Mutating a minibinder against a DUF1543 protein

The target was a DUF1543 domain-containing protein from Bdellovibrionota, possibly just one domain of it.

Target sequence: MLKLYNVHCGFYDKTVTGGLFEGHTNILVVADSFADAKNKIKGKSEFKRLKMHIDGIQEIDTVDGYAISLKEQPALANTTVLKRQKYGSTKAETLTFKD

Starting design: GEYELYIEWDYELKRITIYVYKDGKLIYQFDFEAISEDAESLSEGELRETARKVAEGIYEALR

Predicted complex (target, then binder):
């Protein structure tokens, strides 16, 4: 049975952080178990390239009385799509890369 | 594909946040916290430049 997992990852890679900062990200993954979720995260190229480590993993089962159900979107395979609320004024810049 | 990295920095907290958009979709948020006194002594200009370098490194890891 597929479930939603939140995997908290950290990294210190000096080529990215200059040795001055610790980086963190939460990676969402759909998996059959904690072990499957861990394996899927470790298989991501960015996890390897940034030399990440897993700080924690949570299965997201029920929120505020709502059970989580999953609907497949095959066109977006291997992709997580988020939305965010922008808070107040912050110092900011945008860089664009074409691959 | 096209990547847009939205870089935010907070000089008082010495924090950097990178939001990664691929083809207009937000796919990652990375948060960076200072872990050394050297990071605490950065000027605002140095923090901004560090944030740009961090974003470039994130892009190289994702591409």
């Amino acid at each position: 049975m597929l479930k939603l997992y939140n995997v908290h990852c950290g990294f210190y890679d000096k080529t990215v952080t200059g040795g001055l900062f610790e980086g963190h990200t939460n990676i969402l993954v759909v998996a059959d178990s904690f072990a499957d979720a861990k394996n899927k995260i470790k298989g991501k190229s960015e996890f390897k390239r940034l030399k990440m480590h897993i700080d924690g993993i949570q299965e997201i089962d029920t929120v505020d009385g709502y059970a989580i159900s999953l609907k497949e979107q095959p066109a977006l395979a291997n992709t997580t799509v988020l939305k965010r609320q922008k808070y107040g004024s912050t110092k900011a810049e945008t860089l664009t890369f074409k691959d | 594909g096209e990547y847009e990295l939205y870089i935010e920095w907070d000089y008082e907290l010495k924090r950097i946040t990178i939001y990664v958009y691929k083809d207009g979709k937000l796919i990652y948020q990375f948060d960076f916290e200072a872990i050394s006194e050297d990071a605490e002594s950065l000027s605002e200009g140095e923090l901004r430049e560090t944030a740009r370098k961090v974003a470039e490194g994130i892009y190289e890891a994702l591409r």

The 63-residue binder sat with two of its strands paired to the target's backbone. Its first strand ran along the target's C-terminal stretch, Lys91 to Asp99, while its third paired with target Glu22, His24 and Leu82. Side chains from that third strand and the second helix covered target Phe11, Val16, Phe21 and Leu50.

All structures and binding effects described here came from computer prediction, not from experiments. Each variant was compared with the working design, the best one up to that point, and every mutation was in the binder.

1. Tyr3→Leu came with Ser36→Gln. Tyr3 made a backbone hydrogen bond to target Phe97, and loop residue Ser36 grazed target Gly19 and Leu20. The variant ranked lower. Leu3 kept the backbone bond and Gln36 reached target Leu20, but binder Ile35 lost its packing there, so the new contact may have displaced a better one.

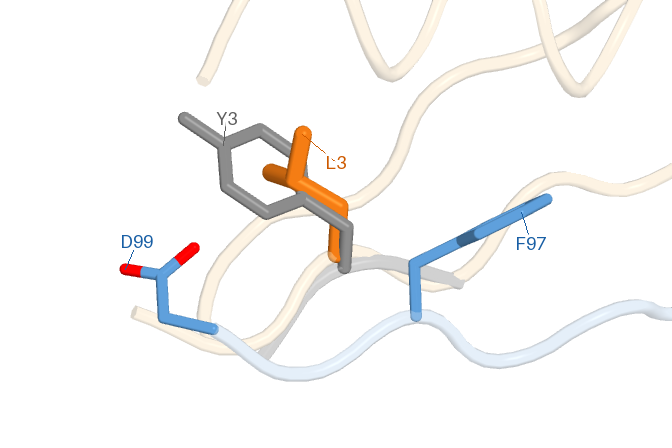
Tyr3→Leu near target Phe97 and Asp99, with the old side chain gray, the new one orange and target residues blue. Only one of the repeated predictions is pictured each time, with dashes for its possible hydrogen bonds; some don't hold up in repeat predictions, and the text doesn't count them.

2. Tyr3→Ile was paired with Tyr59→Asp, in the second helix. Both tyrosines contacted target Phe97, Tyr3 through its backbone and Tyr59 by packing. The pair was predicted to be strongly deleterious. Both contacts persisted, although binder Gly1 lost its backbone bond to target Asp99. A small, charged aspartate is probably a poor partner for a phenyl ring.

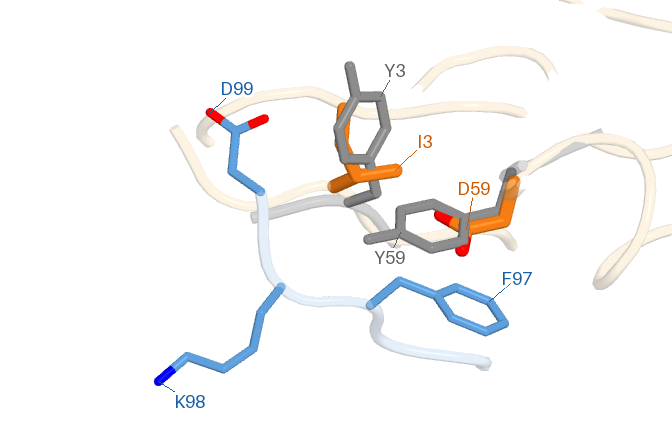
Tyr3→Ile and Tyr59→Asp with target Phe97, Lys98 and Asp99.

3. Glu4→Arg and Ala34→Leu changed a residue that skimmed target Thr94 to Thr96 and one that rested on target Phe21. The ranking was essentially unchanged. Arg4 settled against target Thr94 while Leu34 only brushed Phe21, so a gain and a loss may have cancelled.

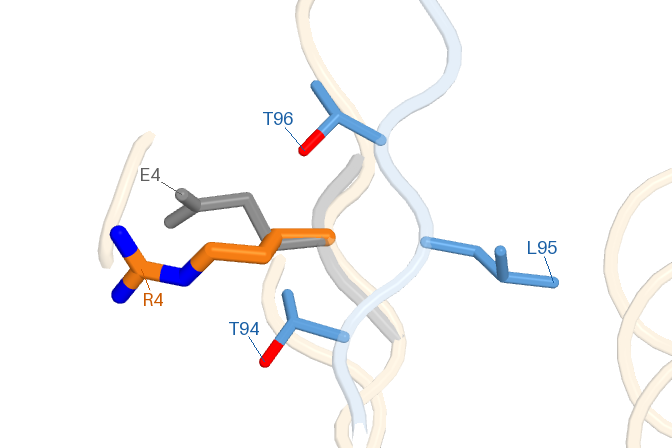
Glu4→Arg beside target Thr94, Leu95 and Thr96.

4. Leu26→Phe was combined with Ala34→Val. Leu26 lay across target Leu82, Lys83 and Arg84, with a backbone bond to Leu82, and Ala34 met target Phe21. This variant was predicted to be neutral. Both replacements preserved those contacts, suggesting room for somewhat larger hydrophobic groups.

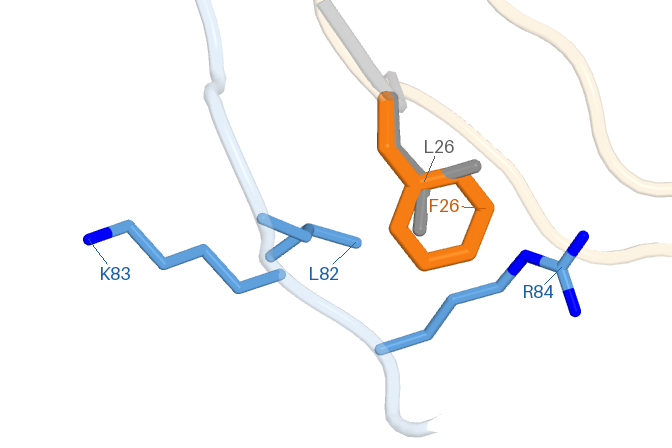
Leu26→Phe against target Leu82, Lys83 and Arg84.

5. Leu26→Ile altered the same contact with target Leu82 to Arg84, while Tyr28→Phe changed a ring that touched target Ile27 and hydrogen-bonded to target Glu46. Together they ranked lower. Ile26 retained only packing against Leu82, losing the backbone bond. Phe28 added target Met52 but, lacking a hydroxyl, could not bond to Glu46. Either loss could have been responsible.

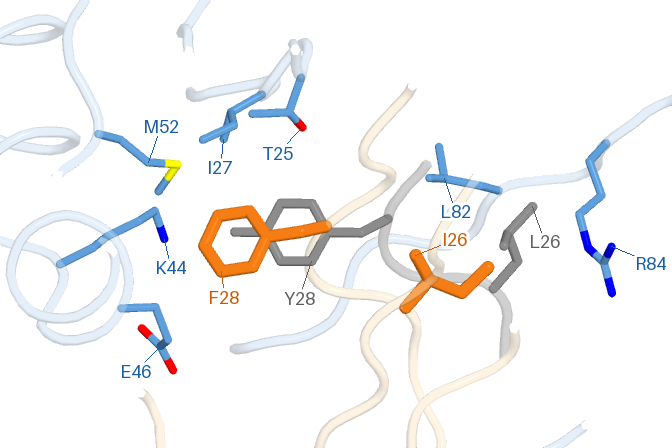
Tyr28→Phe and Leu26→Ile with target Ile27, Glu46, Met52, Leu82 and Arg84.

6. Leu5→Lys and Tyr6→Leu both fell in the first strand. Leu5 paired with the backbone of target Leu95 and leaned on target Phe97, whereas Tyr6 lightly touched target Arg84, Glu93 and Thr94. The predicted effect was deleterious. Leu6 gained target Thr94, but Lys5 lost both the pairing and the packing, plausibly because a charge suited those hydrophobic neighbors badly.

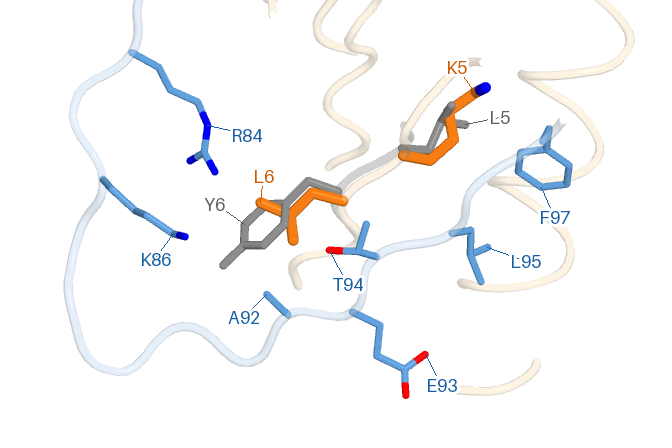
Leu5→Lys and Tyr6→Leu near target Arg84, Glu93, Thr94, Leu95 and Phe97.

7. Gln29→Asn accompanied Tyr59→Asp. The backbone of Gln29 bonded to target Thr25, and Tyr59 lay against target Phe97. The variant ranked far lower. Both contacts survived, so they did not explain the drop. Tyr59→Asp was shared with variant 2, making it the likeliest cause, though it was never tested alone.

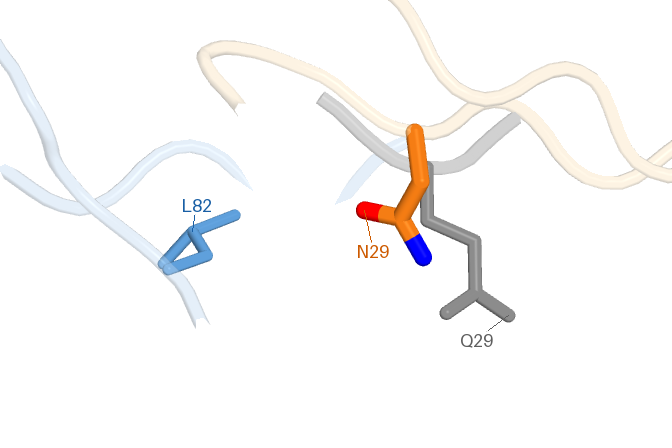
Gln29→Asn near target Leu82.

8. Tyr19→Trp replaced a ring lying against target Arg84, and Ile27→Val shortened a side chain at the fringe of target Thr79, Thr80 and Leu82. The variant ranked about level with the working design. Contacts stayed the same, probably because either aromatic ring can offer arginine a flat face.

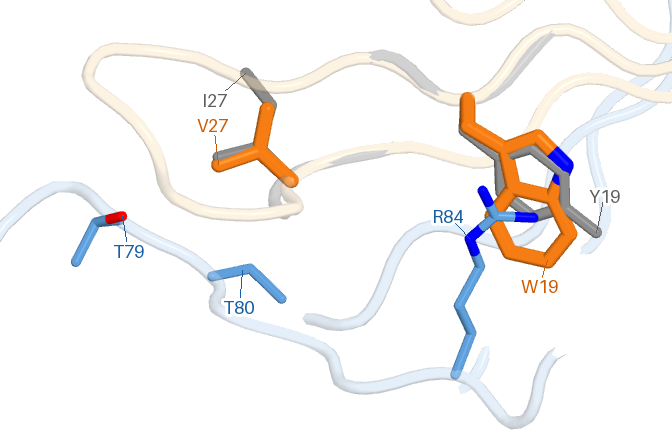
Ile27→Val and Tyr19→Trp with target Thr79, Thr80 and Arg84.

9. Leu26→Lys and Ile27→Leu changed the residue spanning target Leu82 to Arg84 and its loosely engaged neighbor. This combination was predicted to be strongly deleterious. Lys26 kept only packing against target Leu82, Leu27 made no stable contact, and binder Tyr21 lost its hydrogen bond to target Arg84. A positive charge beside target Lys83 and Arg84 may have loosened this edge.

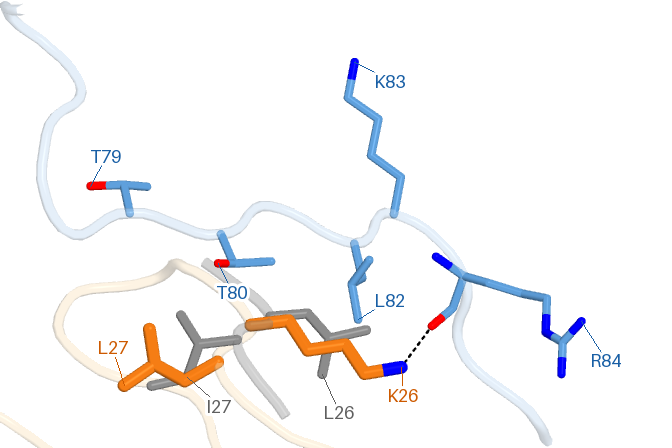
Leu26→Lys and Ile27→Leu near target Thr79, Thr80, Leu82, Lys83 and Arg84.

10. Phe30→His and Phe32→Leu changed the central aromatics. Phe30 contacted target Phe11, Thr25, Leu50 and Met52, and Phe32 contacted target Phe11, Thr17, Phe21 and Gly23. The result ranked lower. His30 hydrogen-bonded to target Thr25 and Glu46 but left Leu50 and Met52, while Leu32 left Phe11 and Thr17. The polar bonds apparently did not repay the lost hydrophobic coverage.

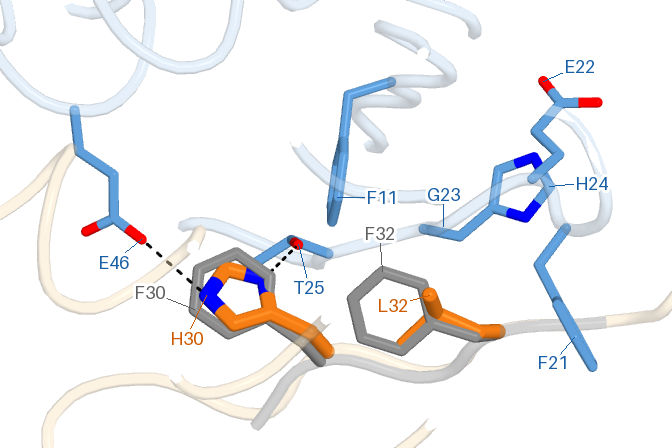
Phe30→His and Phe32→Leu among target Phe11, Phe21, Gly23, Thr25 and Glu46.

11. Phe32→Tyr added a hydroxyl to the ring between target Phe11 and Phe21, and Ala55→Val enlarged a helix residue just short of target Leu95. The prediction was neutral. Tyr32 kept the ring's contacts, and Val55 reached target Leu95 and Phe97. Binder Ile16 and Ala39 came away from target Phe21, perhaps offsetting that gain.

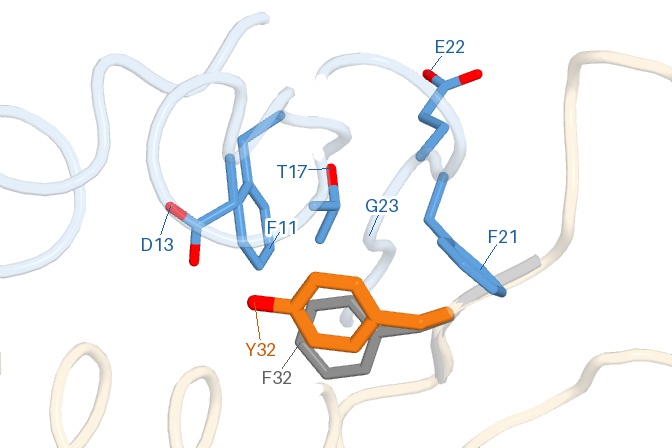
Phe32→Tyr with target Phe11, Thr17, Phe21 and Gly23.

12. Glu4→Thr came with Trp9→Gln. Glu4 skimmed target Thr94 to Thr96, while Trp9 covered target Lys91 to Glu93 and paired with the Lys91 backbone. The variant ranked higher and became the working design. Thr4 remained marginal, Gln9 only grazed target Glu93, and binder Glu8 gained target Ala92. With more contacts lost than gained, the interface offered no clear explanation. Threonine's preference for strands may have helped.

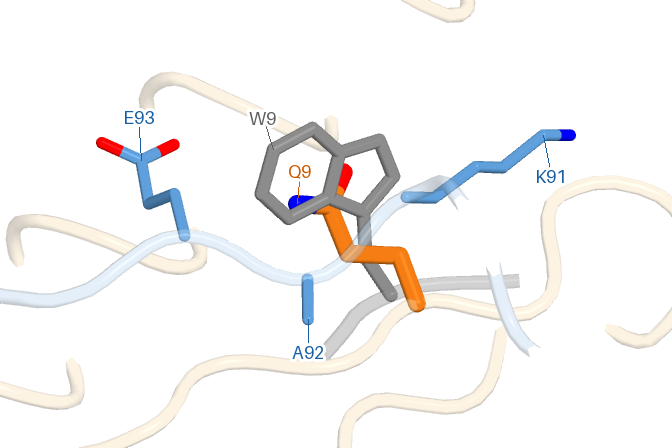
Trp9→Gln beside target Lys91, Ala92 and Glu93.

13. Glu33→His was joined by Leu47→Phe. Glu33 paired with the backbone of target Glu22 and hydrogen-bonded to target His24, and Leu47 touched target Phe21. The ranking hardly moved. His33 kept the pairing and traded the His24 bond for packing against Glu22, seemingly an even exchange, while Phe47 stayed on Phe21.

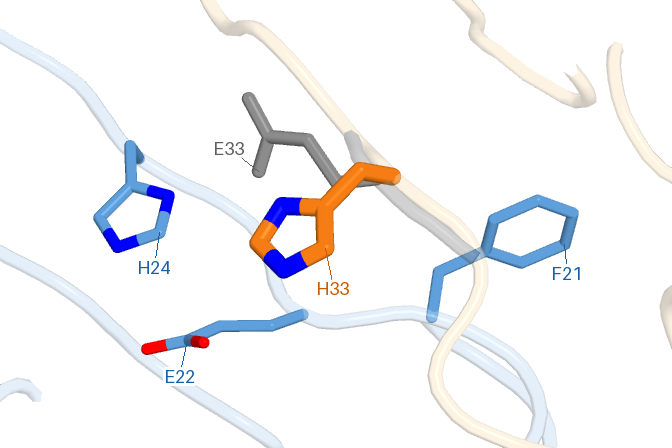
Glu33→His with target Phe21, Glu22 and His24.

14. Phe30→Asn and Ala34→Gly shrank residues that sat against target Phe11, Thr25 and Leu50, and against target Phe21, respectively. The variant ranked much lower. Asn30 kept Phe11 and bonded to the backbone of target His24, but Gly34 scarcely reached Phe21, and binder Tyr28 lost target Ile27 and Glu46. As with histidine, a polar residue at position 30 probably left the hydrophobic patch underfilled. Glycine may also have loosened the strand.

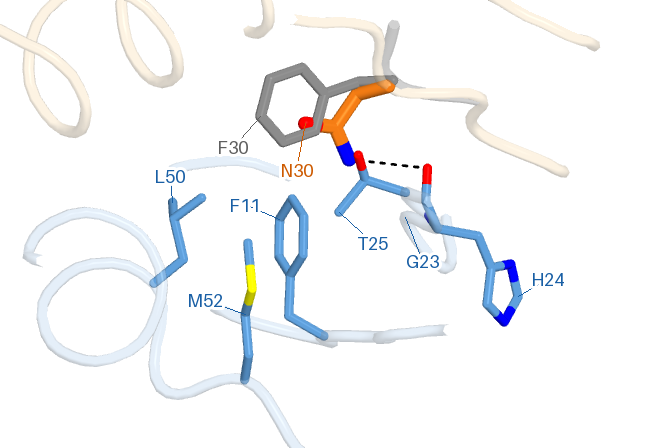
Phe30→Asn near target Phe11, His24, Thr25 and Leu50.

15. Glu2→Ala trimmed a side chain lying along target Thr96 and Lys98, and Ala34→Leu again enlarged the residue on target Phe21. These mutations were predicted to be deleterious. Both new residues made only glancing contact. Leu34 had appeared in a neutral variant, which pointed tentatively to the loss of glutamate beside the target's lysine.

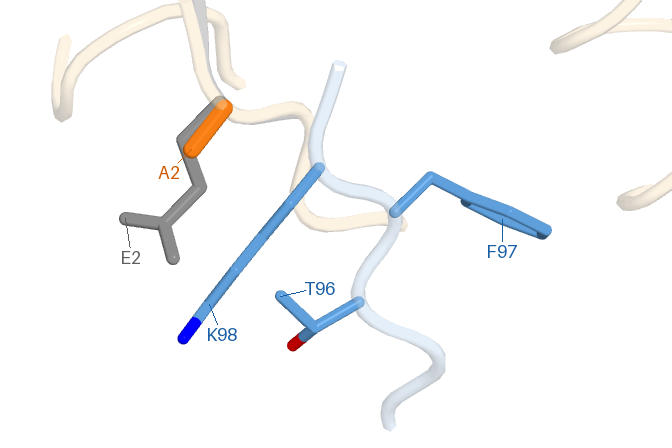
Glu2→Ala with target Thr96, Phe97 and Lys98.

16. Tyr6→Phe and Glu33→Gly changed a ring loosely near target Thr94 and the residue bonded to target Glu22 and His24. The pair ranked lower. Phe6 moved against Thr94, and Gly33 kept the backbone pairing without the His24 bond. His33 had also lacked that bond in a neutral variant, so glycine's flexibility and missing side chain seemed likelier causes.

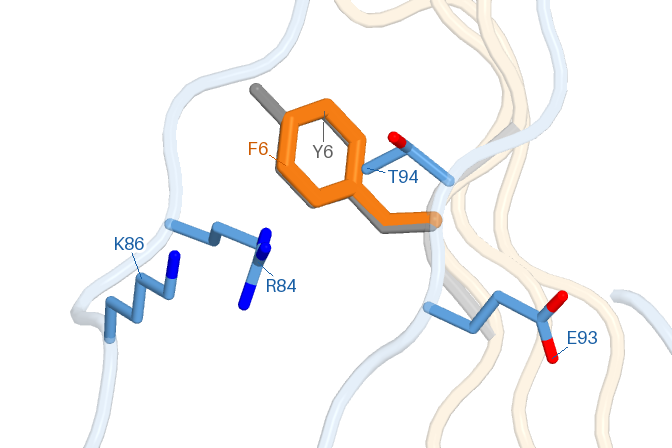
Tyr6→Phe near target Arg84, Lys86, Glu93 and Thr94.

17. Gly1→Ser was made with Ala34→Pro. Gly1 bonded through its backbone to target Asp99, and Ala34 rested on target Phe21. The pair was predicted to be beneficial and was carried forward. Ser1 retained the backbone pairing and Pro34 stayed on Phe21. No new contact explained the gain, though both mutations restrict backbone motion and may have steadied the bound shape.

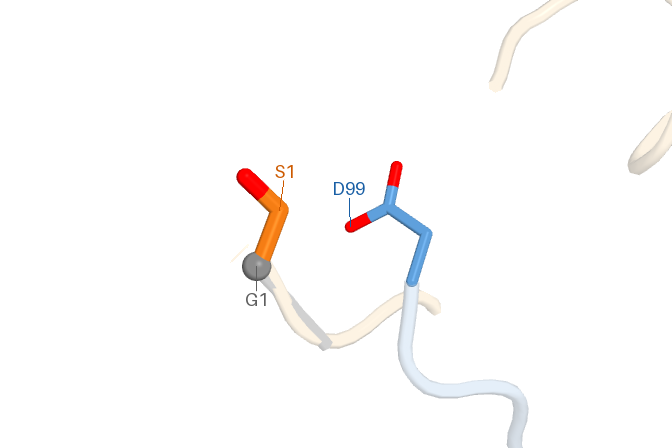
Gly1→Ser beside target Asp99.

Variant 17 was the best overall, carrying Gly1→Ser, Glu4→Thr, Trp9→Gln and Ala34→Pro. It ranked far higher than the starting design, and its interface was predicted with confidence.

Final design: SEYTLYIEQDYELKRITIYVYKDGKLIYQFDFEPISEDAESLSEGELRETARKVAEGIYEALR

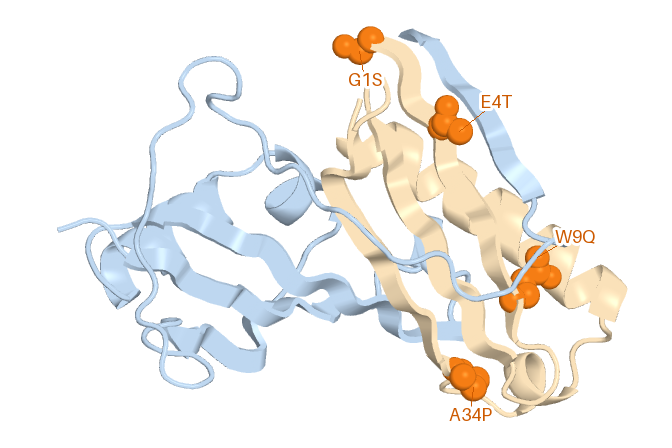
The final complex, with the target pale blue, the binder pale orange and side chains differing from the start as orange spheres.

Because mutations came in pairs, advice on single positions remains an inference. The predictions favored a binder that kept both strands paired with the target and covered its hydrophobic patches. That meant Phe30 over target Phe11 and Leu50, Phe or Tyr at binder position 32 by target Phe21, and Leu5 and Tyr59 against target Phe97. Along target Leu82 to Arg84, they favored Leu or Phe at binder position 26 and an aromatic at 19. Binder Tyr28 near target Glu46 and binder Glu2 near target Lys98 also looked worth keeping.

The top-ranked binder combined these with Ser1, Thr4, Gln9 and a compact Pro34, so the bulky Trp9 appeared dispensable. The predictions disfavored variants with aspartate at binder position 59, lysine at 5 or 26, polar residues at 30, or glycine at 33 or 34.